Target, a polymerase beta nucleotidyltransferase domain-containing protein from Bacillota: MDLEKRRELEELAREYDLQLLILLGSYGTPDFQEEKSDIDLAFLSRKAISGNDKLKLLRDLGSFFQYCQIDLIDLGKASGLMKYEVALKGRLLYERKRSFFENYRLYCFRYYYDTRKFRLLKKEQFKEQLEVMKE

Starting nanobody, numbered sequentially along the chain: QVQLQESGGGLVQAGGSLRLSCAASGNTRSIIEMGWYRQAPGKEREFVAAIYSFGVTDYADSVKGRFTISRDNAKNTVYLQMNSLKPEDTAVYYCASNRGEYWGQGTQVTVSS

This is the structural model for those sequences.
Amino acid sequence: MDLEKRRELEELAREYDLQLLILLGSYGTPDFQEEKSDIDLAFLSRKAISGNDKLKLLRDLGSFFQYCQIDLIDLGKASGLMKYEVALKGRLLYERKRSFFENYRLYCFRYYYDTRKFRLLKKEQFKEQLEVMKE
Amino acid sequence: QVQLQESGGGLVQAGGSLRLSCAASGNTRSIIEMGWYRQAPGKEREFVAAIYSFGVTDYADSVKGRFTISRDNAKNTVYLQMNSLKPEDTAVYYCASNRGEYWGQGTQVTVSS
Repeated sequence: MDLEKRRELEELAREYDLQLLILLGSYGTPDFQEEKSDIDLAFLSRKAISGNDKLKLLRDLGSFFQYCQIDLIDLGKASGLMKYEVALKGRLLYERKRSFFENYRLYCFRYYYDTRKFRLLKKEQFKEQLEVMKE
Repeated sequence: QVQLQESGGGLVQAGGSLRLSCAASGNTRSIIEMGWYRQAPGKEREFVAAIYSFGVTDYADSVKGRFTISRDNAKNTVYLQMNSLKPEDTAVYYCASNRGEYWGQGTQVTVSS
């Protein structure tokens, strides 16, 4: 990401009080299919973003990426499984404070391993249902 | 399902200190973040400080260096140590979990000159 794009992203992040912006999926890799793929993003902000403010954020991100198919996940509301997937597979785009994402990842990995016994019991009994991971 | 109870507010002279507490009860395992917000008369509620379950802290620029947020996981309690208080810090201070999913009742902090 060049310097001008970095400054633009930082201005956007300050406008929405973002703490973290994480890229998921194939964007920026050879596997990204321009007409078929979404740009998947996870974010965390100081305040929850809802309603019109979320639509505005989506529009501004579309302008930044010059791409209209953006999926946006509020990490503060995401299930435990989704939080873990972001920690495992996510690529850092923006963090407000140095090492924010690394601390998040270490916590998620520790939490995921510490709850492994509980998750294996549920897997054996009821594999058909999705369940929000508890912290 | 989460209940938040603030304490520690009061009247203090400029330059003084106060320590606010917020005890969380109920379904506390769902909490990834706890924070403090404040609202002065005639103003919108503003962010003060937050602490995440992964230990990272965040502060509004106006309080950085003067306020410290901390957590006691055993007690499910978050603290806001407020030092070098100014009249501009006068407000009702609210504890919130997960960026406002749940709110406490608020505690008044008044800083006299």

Every structure and binding outcome here comes from prediction, with nothing measured.

## Mutant 1

In the binder's CDR2, Y52 hydrogen-bonds to target Q19 and packs against L44 and F100, while T57 and Y59 make backbone hydrogen bonds to target K97 and R46, respectively. What does Y52F+T57E+Y59I do?

Result: It ranks higher than the start and becomes the template for further mutations. F52 packs against target Q19 and F100, while E57 and I59 only graze their partners. The lost hydrogen bonds appear dispensable, but the contacts do not explain the gain.

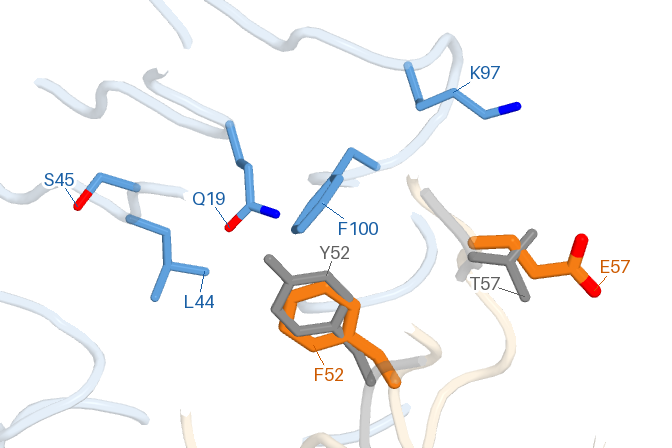
Y52F+T57E near target Q19, L44, K97 and F100, with old side chains gray, new ones orange and target residues blue. Throughout, dashed lines are the polar contacts of just the one model drawn; some don't hold up in repeat predictions, and the text doesn't count them.

## Mutant 2

Binder I32, in CDR1, now only brushes target Y107. How does I32F fare?

Result: The modelled interface improves, and this becomes the template. F32 packs against target L44, K83 and Y104, probably because the larger ring reaches more nonpolar surface. Binder E57 also gains a backbone hydrogen bond to target K97.

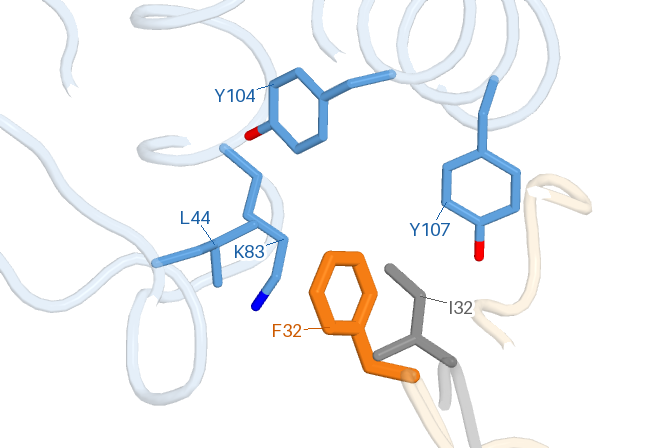
I32F with target L44, K83, Y104 and Y107.

## Mutant 3

Binder E57 holds target K97 through its backbone. What follows from E57P?

Result: It scores below the template. The hydrogen bond survives, but binder F32 loses target K83 and binder S53 loses Y107, despite new packing elsewhere. Proline's restricted backbone may subtly reshape CDR2.

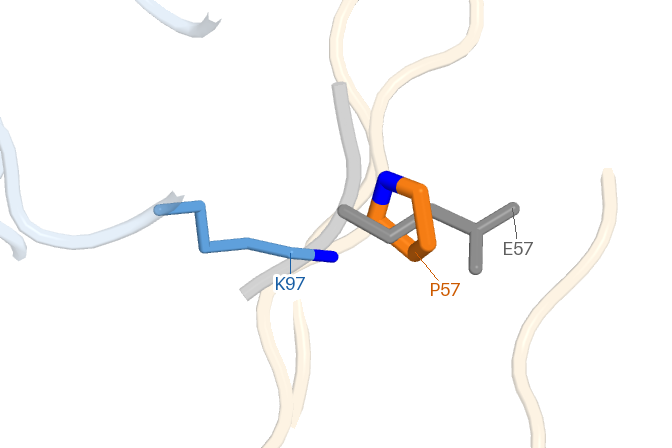
E57P beside target K97.

## Mutant 4

Binder F32 packs against target L44, K83 and Y104, F52 against Q19 and F100, and E57 bonds to K97. How does F32W+F52H+E57A compare?

Result: It ranks far lower, with no reliable binding arrangement. Tryptophan's bulk or histidine's polarity could be responsible, but the mutations cannot be separated.

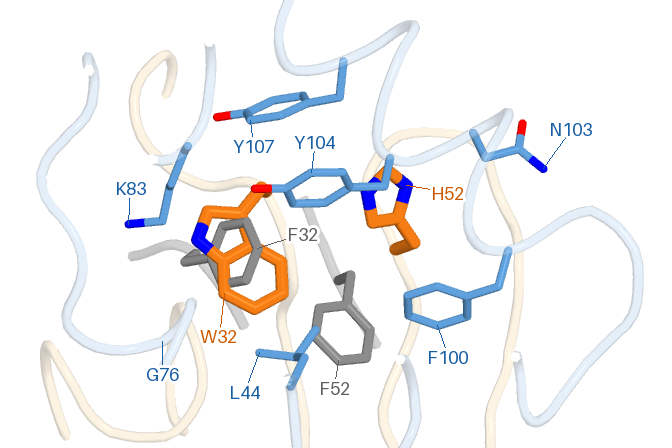
F32W+F52H with target L44, K83, F100, Y104 and Y107.

## Mutant 5

Binder F54, in CDR2, lies against the target's helical residues F100, N103, Y104 and Y107. What is the effect of F54Y?

Result: The mutation is expected to reduce affinity. Y54 keeps the same partners, but binder F32 loses its packing on target L44, K83 and Y104. The added hydroxyl may fit this largely aromatic patch poorly and disturb nearby packing.

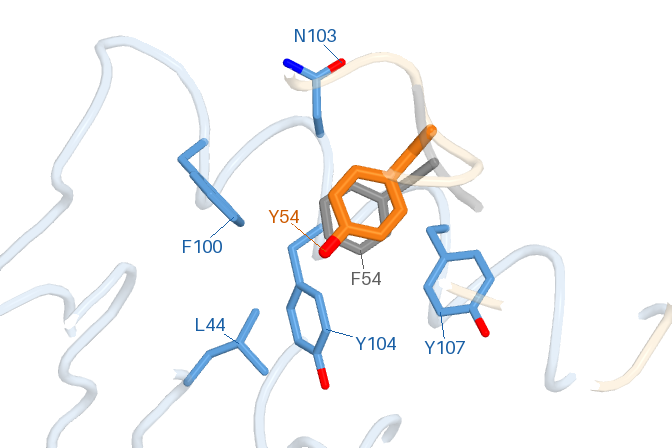
F54Y among target L44, F100, N103, Y104 and Y107.

## Mutant 6

Binder F32 rests on target L44, K83 and Y104, whereas I59 hardly reaches R46. Where does F32Y+I59E rank?

Result: It is superior by the score and becomes the template. E59 makes a backbone hydrogen bond to target R46 and a salt bridge with K97, which binder V56 now also touches. Y32 only skims target G76 and Y107, and binder E57 loses its bond to K97. The new charge pair plausibly outweighs these losses, though neither mutation is tested alone.

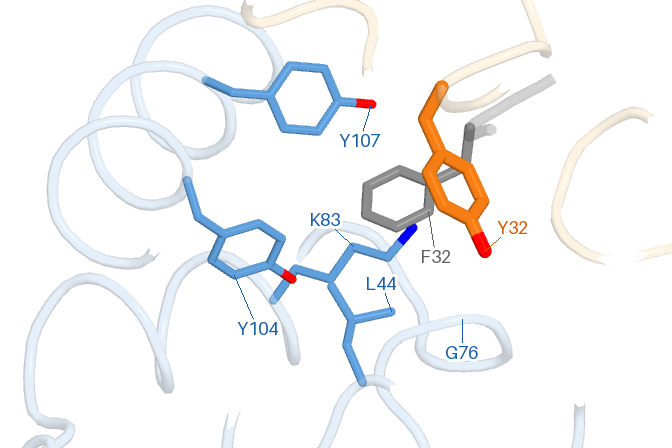
F32Y near target L44, G76, K83, Y104 and Y107.

## Mutant 7

Binder F54 covers the target's aromatic patch. Binder R99, in CDR3, hydrogen-bonds to the side chain and backbone of target S45, packs against R46 and A48, and forms a salt bridge with D74. What happens with F54N+R99W?

Result: The modelled interface deteriorates sharply, and the binder shifts. N54 retains only target N103, while W99 moves onto L44, F100, Y104 and Y107. Tryptophan seems to occupy the surface that phenylalanine vacates, leaving arginine's polar bonds unreplaced.

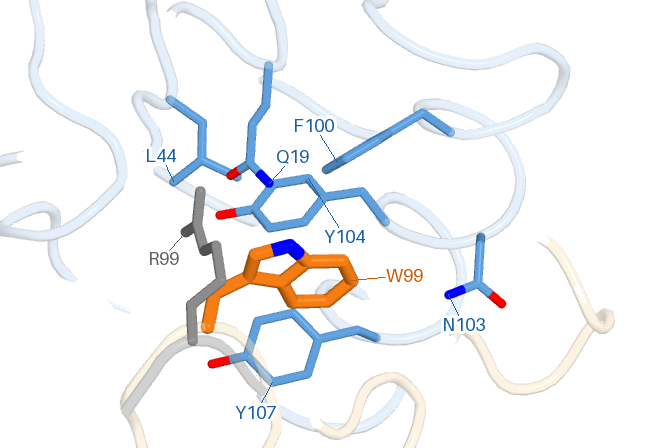
R99W with target L44, F100, Y104 and Y107, the template superimposed on the mutant's pose.

## Mutant 8

Binder V56 packs against target K97, F100 and N103, with F54 on the aromatic patch and R99 at S45 and D74. How does F54S+V56N+R99V do?

Result: It scores far below the template and sits differently. S54 scarcely meets target N103, N56 hydrogen-bonds to the backbone of R98, and V99 packs against L44, R46 and F100. Removing both an aromatic ring and a charge probably leaves too little to hold the original orientation.

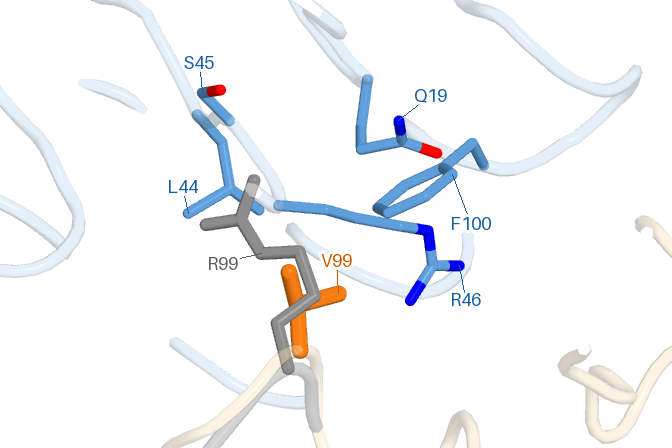
R99V with target L44, S45, R46 and F100, the template superimposed on the mutant's pose.

## Mutant 9

Binder Y32 lightly touches target G76 and Y107, F54 lies on the aromatic patch, and R99 pairs with D74. What comes of Y32R+F54Y+R99L?

Result: A large drop in affinity is predicted, and no dependable pose emerges. F54Y is already unfavorable alone, and leucine cannot make arginine's polar bonds. The contribution of Y32R is unknown.

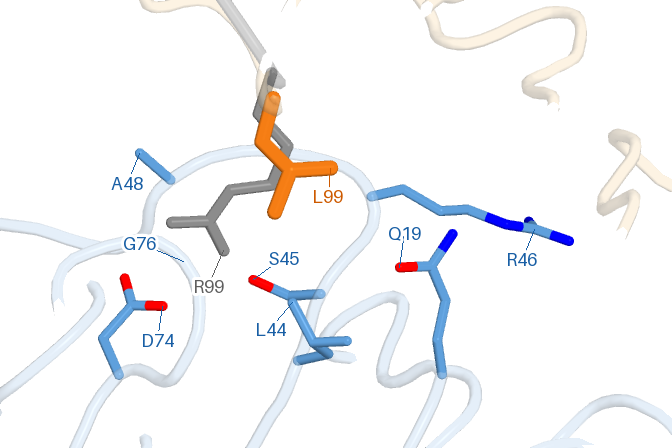
R99L with target S45, R46, A48 and D74, the mutant superimposed on the template's pose.

## Mutant 10

Binder D58, in CDR2, hydrogen-bonds to target Q19 and forms a salt bridge with R46. F54 contacts the aromatic patch, and R99 contacts S45 and D74. How does F54Y+D58G+R99W rank?

Result: It is far inferior by the score, and its placement is uncertain. Losing the charges at both 58 and 99 is a likely cause, possibly compounded by F54Y.

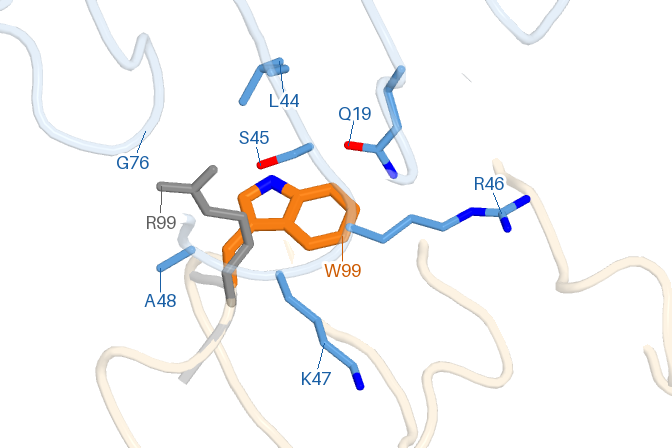
R99W with target S45, R46, K47 and A48, the mutant superimposed on the template's pose.

## Mutant 11

Binder D58 links target Q19 and R46. What does D58L do on its own?

Result: It ranks far lower, without a trustworthy pose. Leucine is roughly similar in shape to aspartate but offers neither charge nor side-chain hydrogen bonds, suggesting that this site depends on polar chemistry.

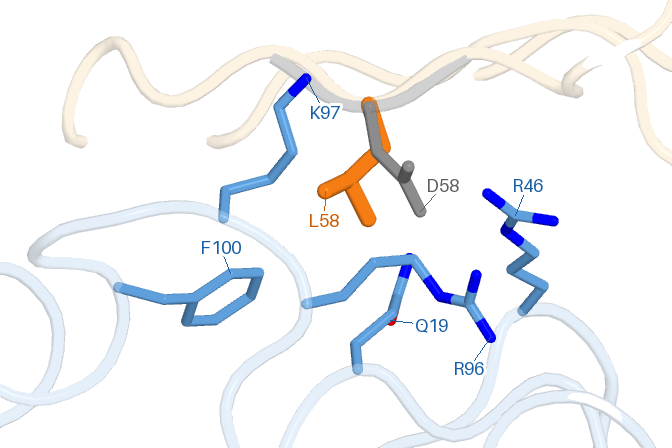
D58L near target Q19, R46 and K97, the mutant superimposed on the template's pose.

## Mutant 12

Binder D58 and R99 form salt bridges with target R46 and D74, respectively. What is the outcome of D58G+R99L?

Result: The mutant falls far below the template, and the prediction settles on no clear arrangement. Even with F54 intact, nonpolar packing apparently cannot make up for both missing charges.

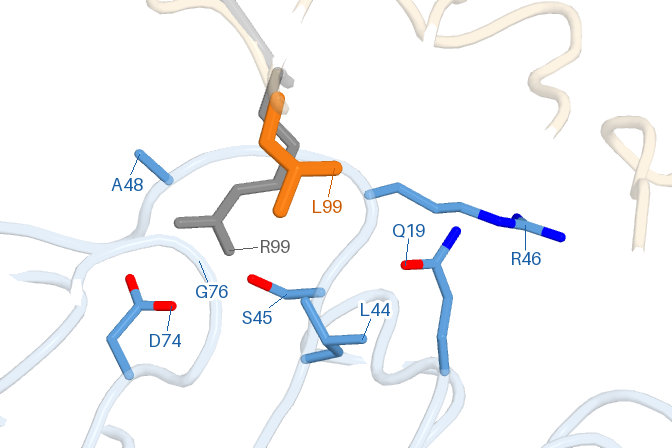
R99L with target S45, R46, A48 and D74, the mutant superimposed on the template's pose.

## Mutant 13

Binder E57 makes only marginal contact with target K97. How does the charge reversal E57R compare?

Result: The ranking is essentially unchanged, and the template stays. R57 is just as peripheral, and binder Y32 gains some packing on target G76. Side-chain charge at 57 seems to matter little.

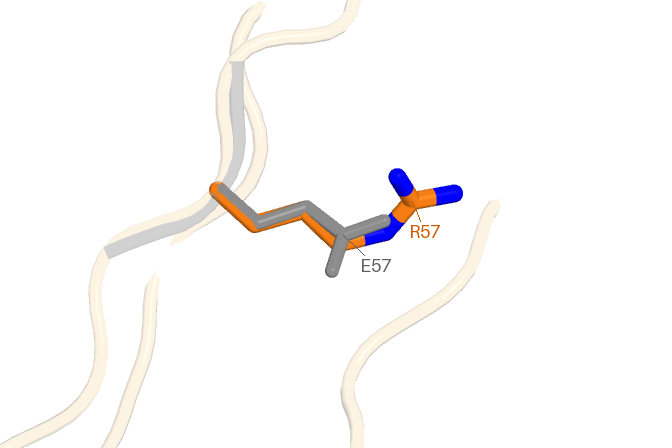
E57R, with no target residue close enough to draw.

## Mutant 14

Binder E57 grazes target K97, while R99 bonds to S45 and D74. What does E57Q+R99Y bring?

Result: The modelled interface deteriorates greatly as the binder repositions. Y99 lies on target L44, F100, Y104 and Y107, and binder E59 loses its bonds to R46 and K97. Q57 remains peripheral, and since that position tolerates charge reversal, R99Y is the likelier cause.

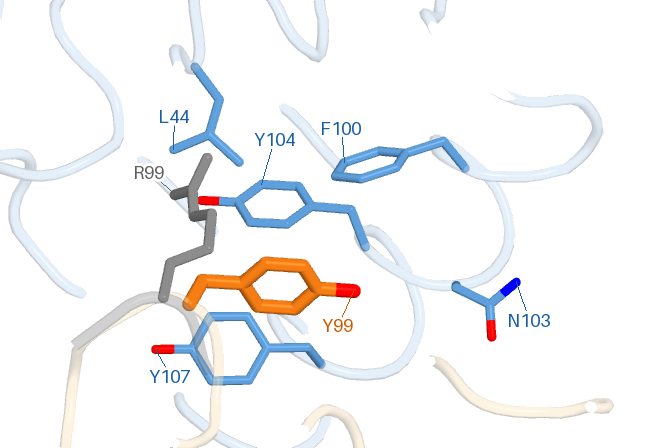
R99Y with target L44, F100, Y104 and Y107, the template superimposed on the mutant's pose.

## Mutant 15

Binder R99 engages target S45, R46, A48 and D74. How does R99W fare alone?

Result: It is expected to reduce affinity greatly. W99 hydrogen-bonds to target Q19 and the S45 backbone and packs against L44, but the D74 salt bridge is gone. Arginine's combination of reach, charge and hydrogen-bond donors appears hard to replace with bulk.

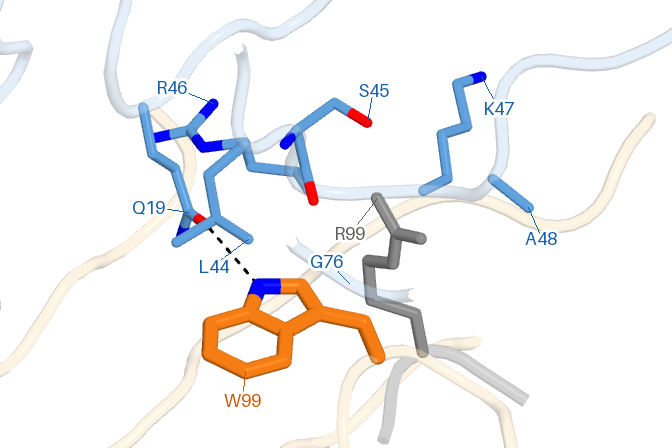
R99W with target Q19, L44, S45 and R46.

## Mutant 16

Binder Y32 skims target G76 and Y107, V56 packs against K97, F100 and N103, and D58 bonds to Q19 and R46. Where does Y32E+V56F+D58N land?

Result: It scores well below the template, by a large margin. E32 gains a salt bridge with target K83, and F56 adds packing on target S99. N58 keeps the Q19 hydrogen bond but merely packs against R46, and binder E59 loses its salt bridge with K97. The lost charge pairs may outweigh the gains, though no single mutation can be blamed.

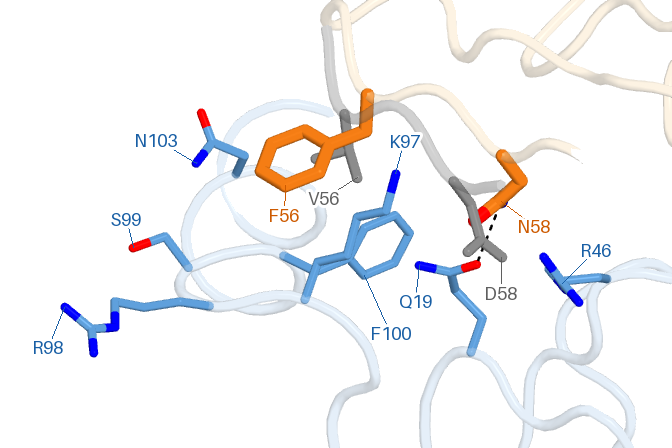
V56F+D58N with target Q19, R46, K97, S99, F100 and N103.

## Mutant 17

Binder S53, in CDR2, just brushes target Y107, and D58 contacts Q19 and R46. What follows from S53D+D58Y?

Result: It ranks far lower and yields no convincing pose. This fits a need for negative charge at 58, although S53D may also contribute.

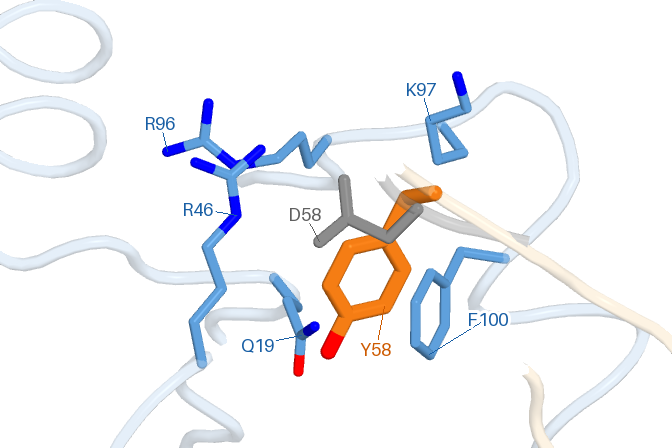
D58Y near target Q19, R46 and K97, the mutant superimposed on the template's pose.

## Mutant 18

Binder S53 sits at the edge of target Y107. What is the effect of S53W?

Result: It is inferior by the score. W53 finds no consistent target contact, so its bulk seems to add no useful packing. The contacts do not explain the decline itself.

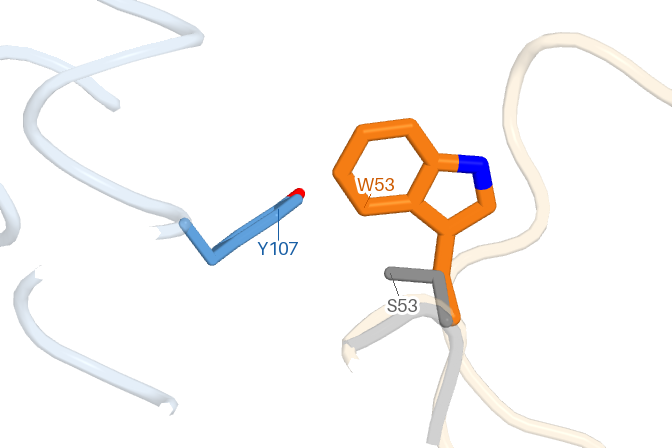
S53W with target Y107.

## What the predictions favor

The best design is mutant 6, which ranks far above the start and has a confidently predicted interface. It carries I32Y+Y52F+T57E+Y59E relative to the starting nanobody.

Final sequence: QVQLQESGGGLVQAGGSLRLSCAASGNTRSIYEMGWYRQAPGKEREFVAAIFSFGVEDEADSVKGRFTISRDNAKNTVYLQMNSLKPEDTAVYYCASNRGEYWGQGTQVTVSS

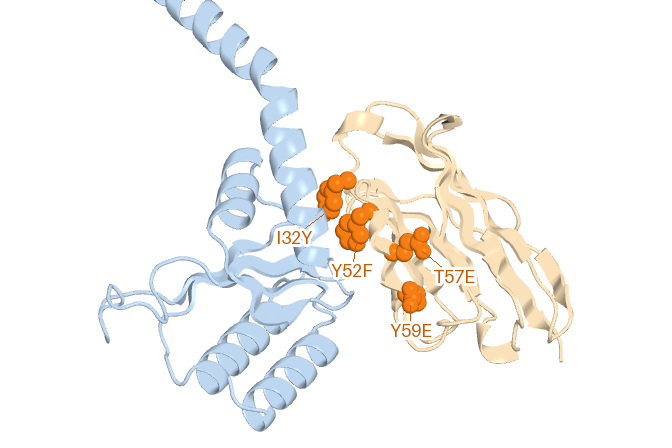
The final complex, with the target pale blue, the binder pale orange and side chains that differ from the start as orange spheres.

The predictions favor a binder that combines complementary charges with aromatic packing. Arginine at binder 99 serves target S45 and D74, and aspartate at 58 serves Q19 and R46. Every mutant replacing either ranks far lower, including a single substitution at each. Glutamate at 59 adds a salt bridge to target K97 and probably helps.

On the nonpolar side, the favored arrangement has phenylalanine at binder 54 against target F100, N103, Y104 and Y107, supported by F52 and V56 on target F100. The binder's framework residues Y37, R45 and F47 hold the target's R46–K47 loop, though they are never varied. Position 32 accommodates phenylalanine or tyrosine, and 57 accepts either charge.

The changes to avoid are loss of charge at binder 58 or 99, even in exchange for new packing, along with tyrosine at 54, proline at 57 and tryptophan at 53.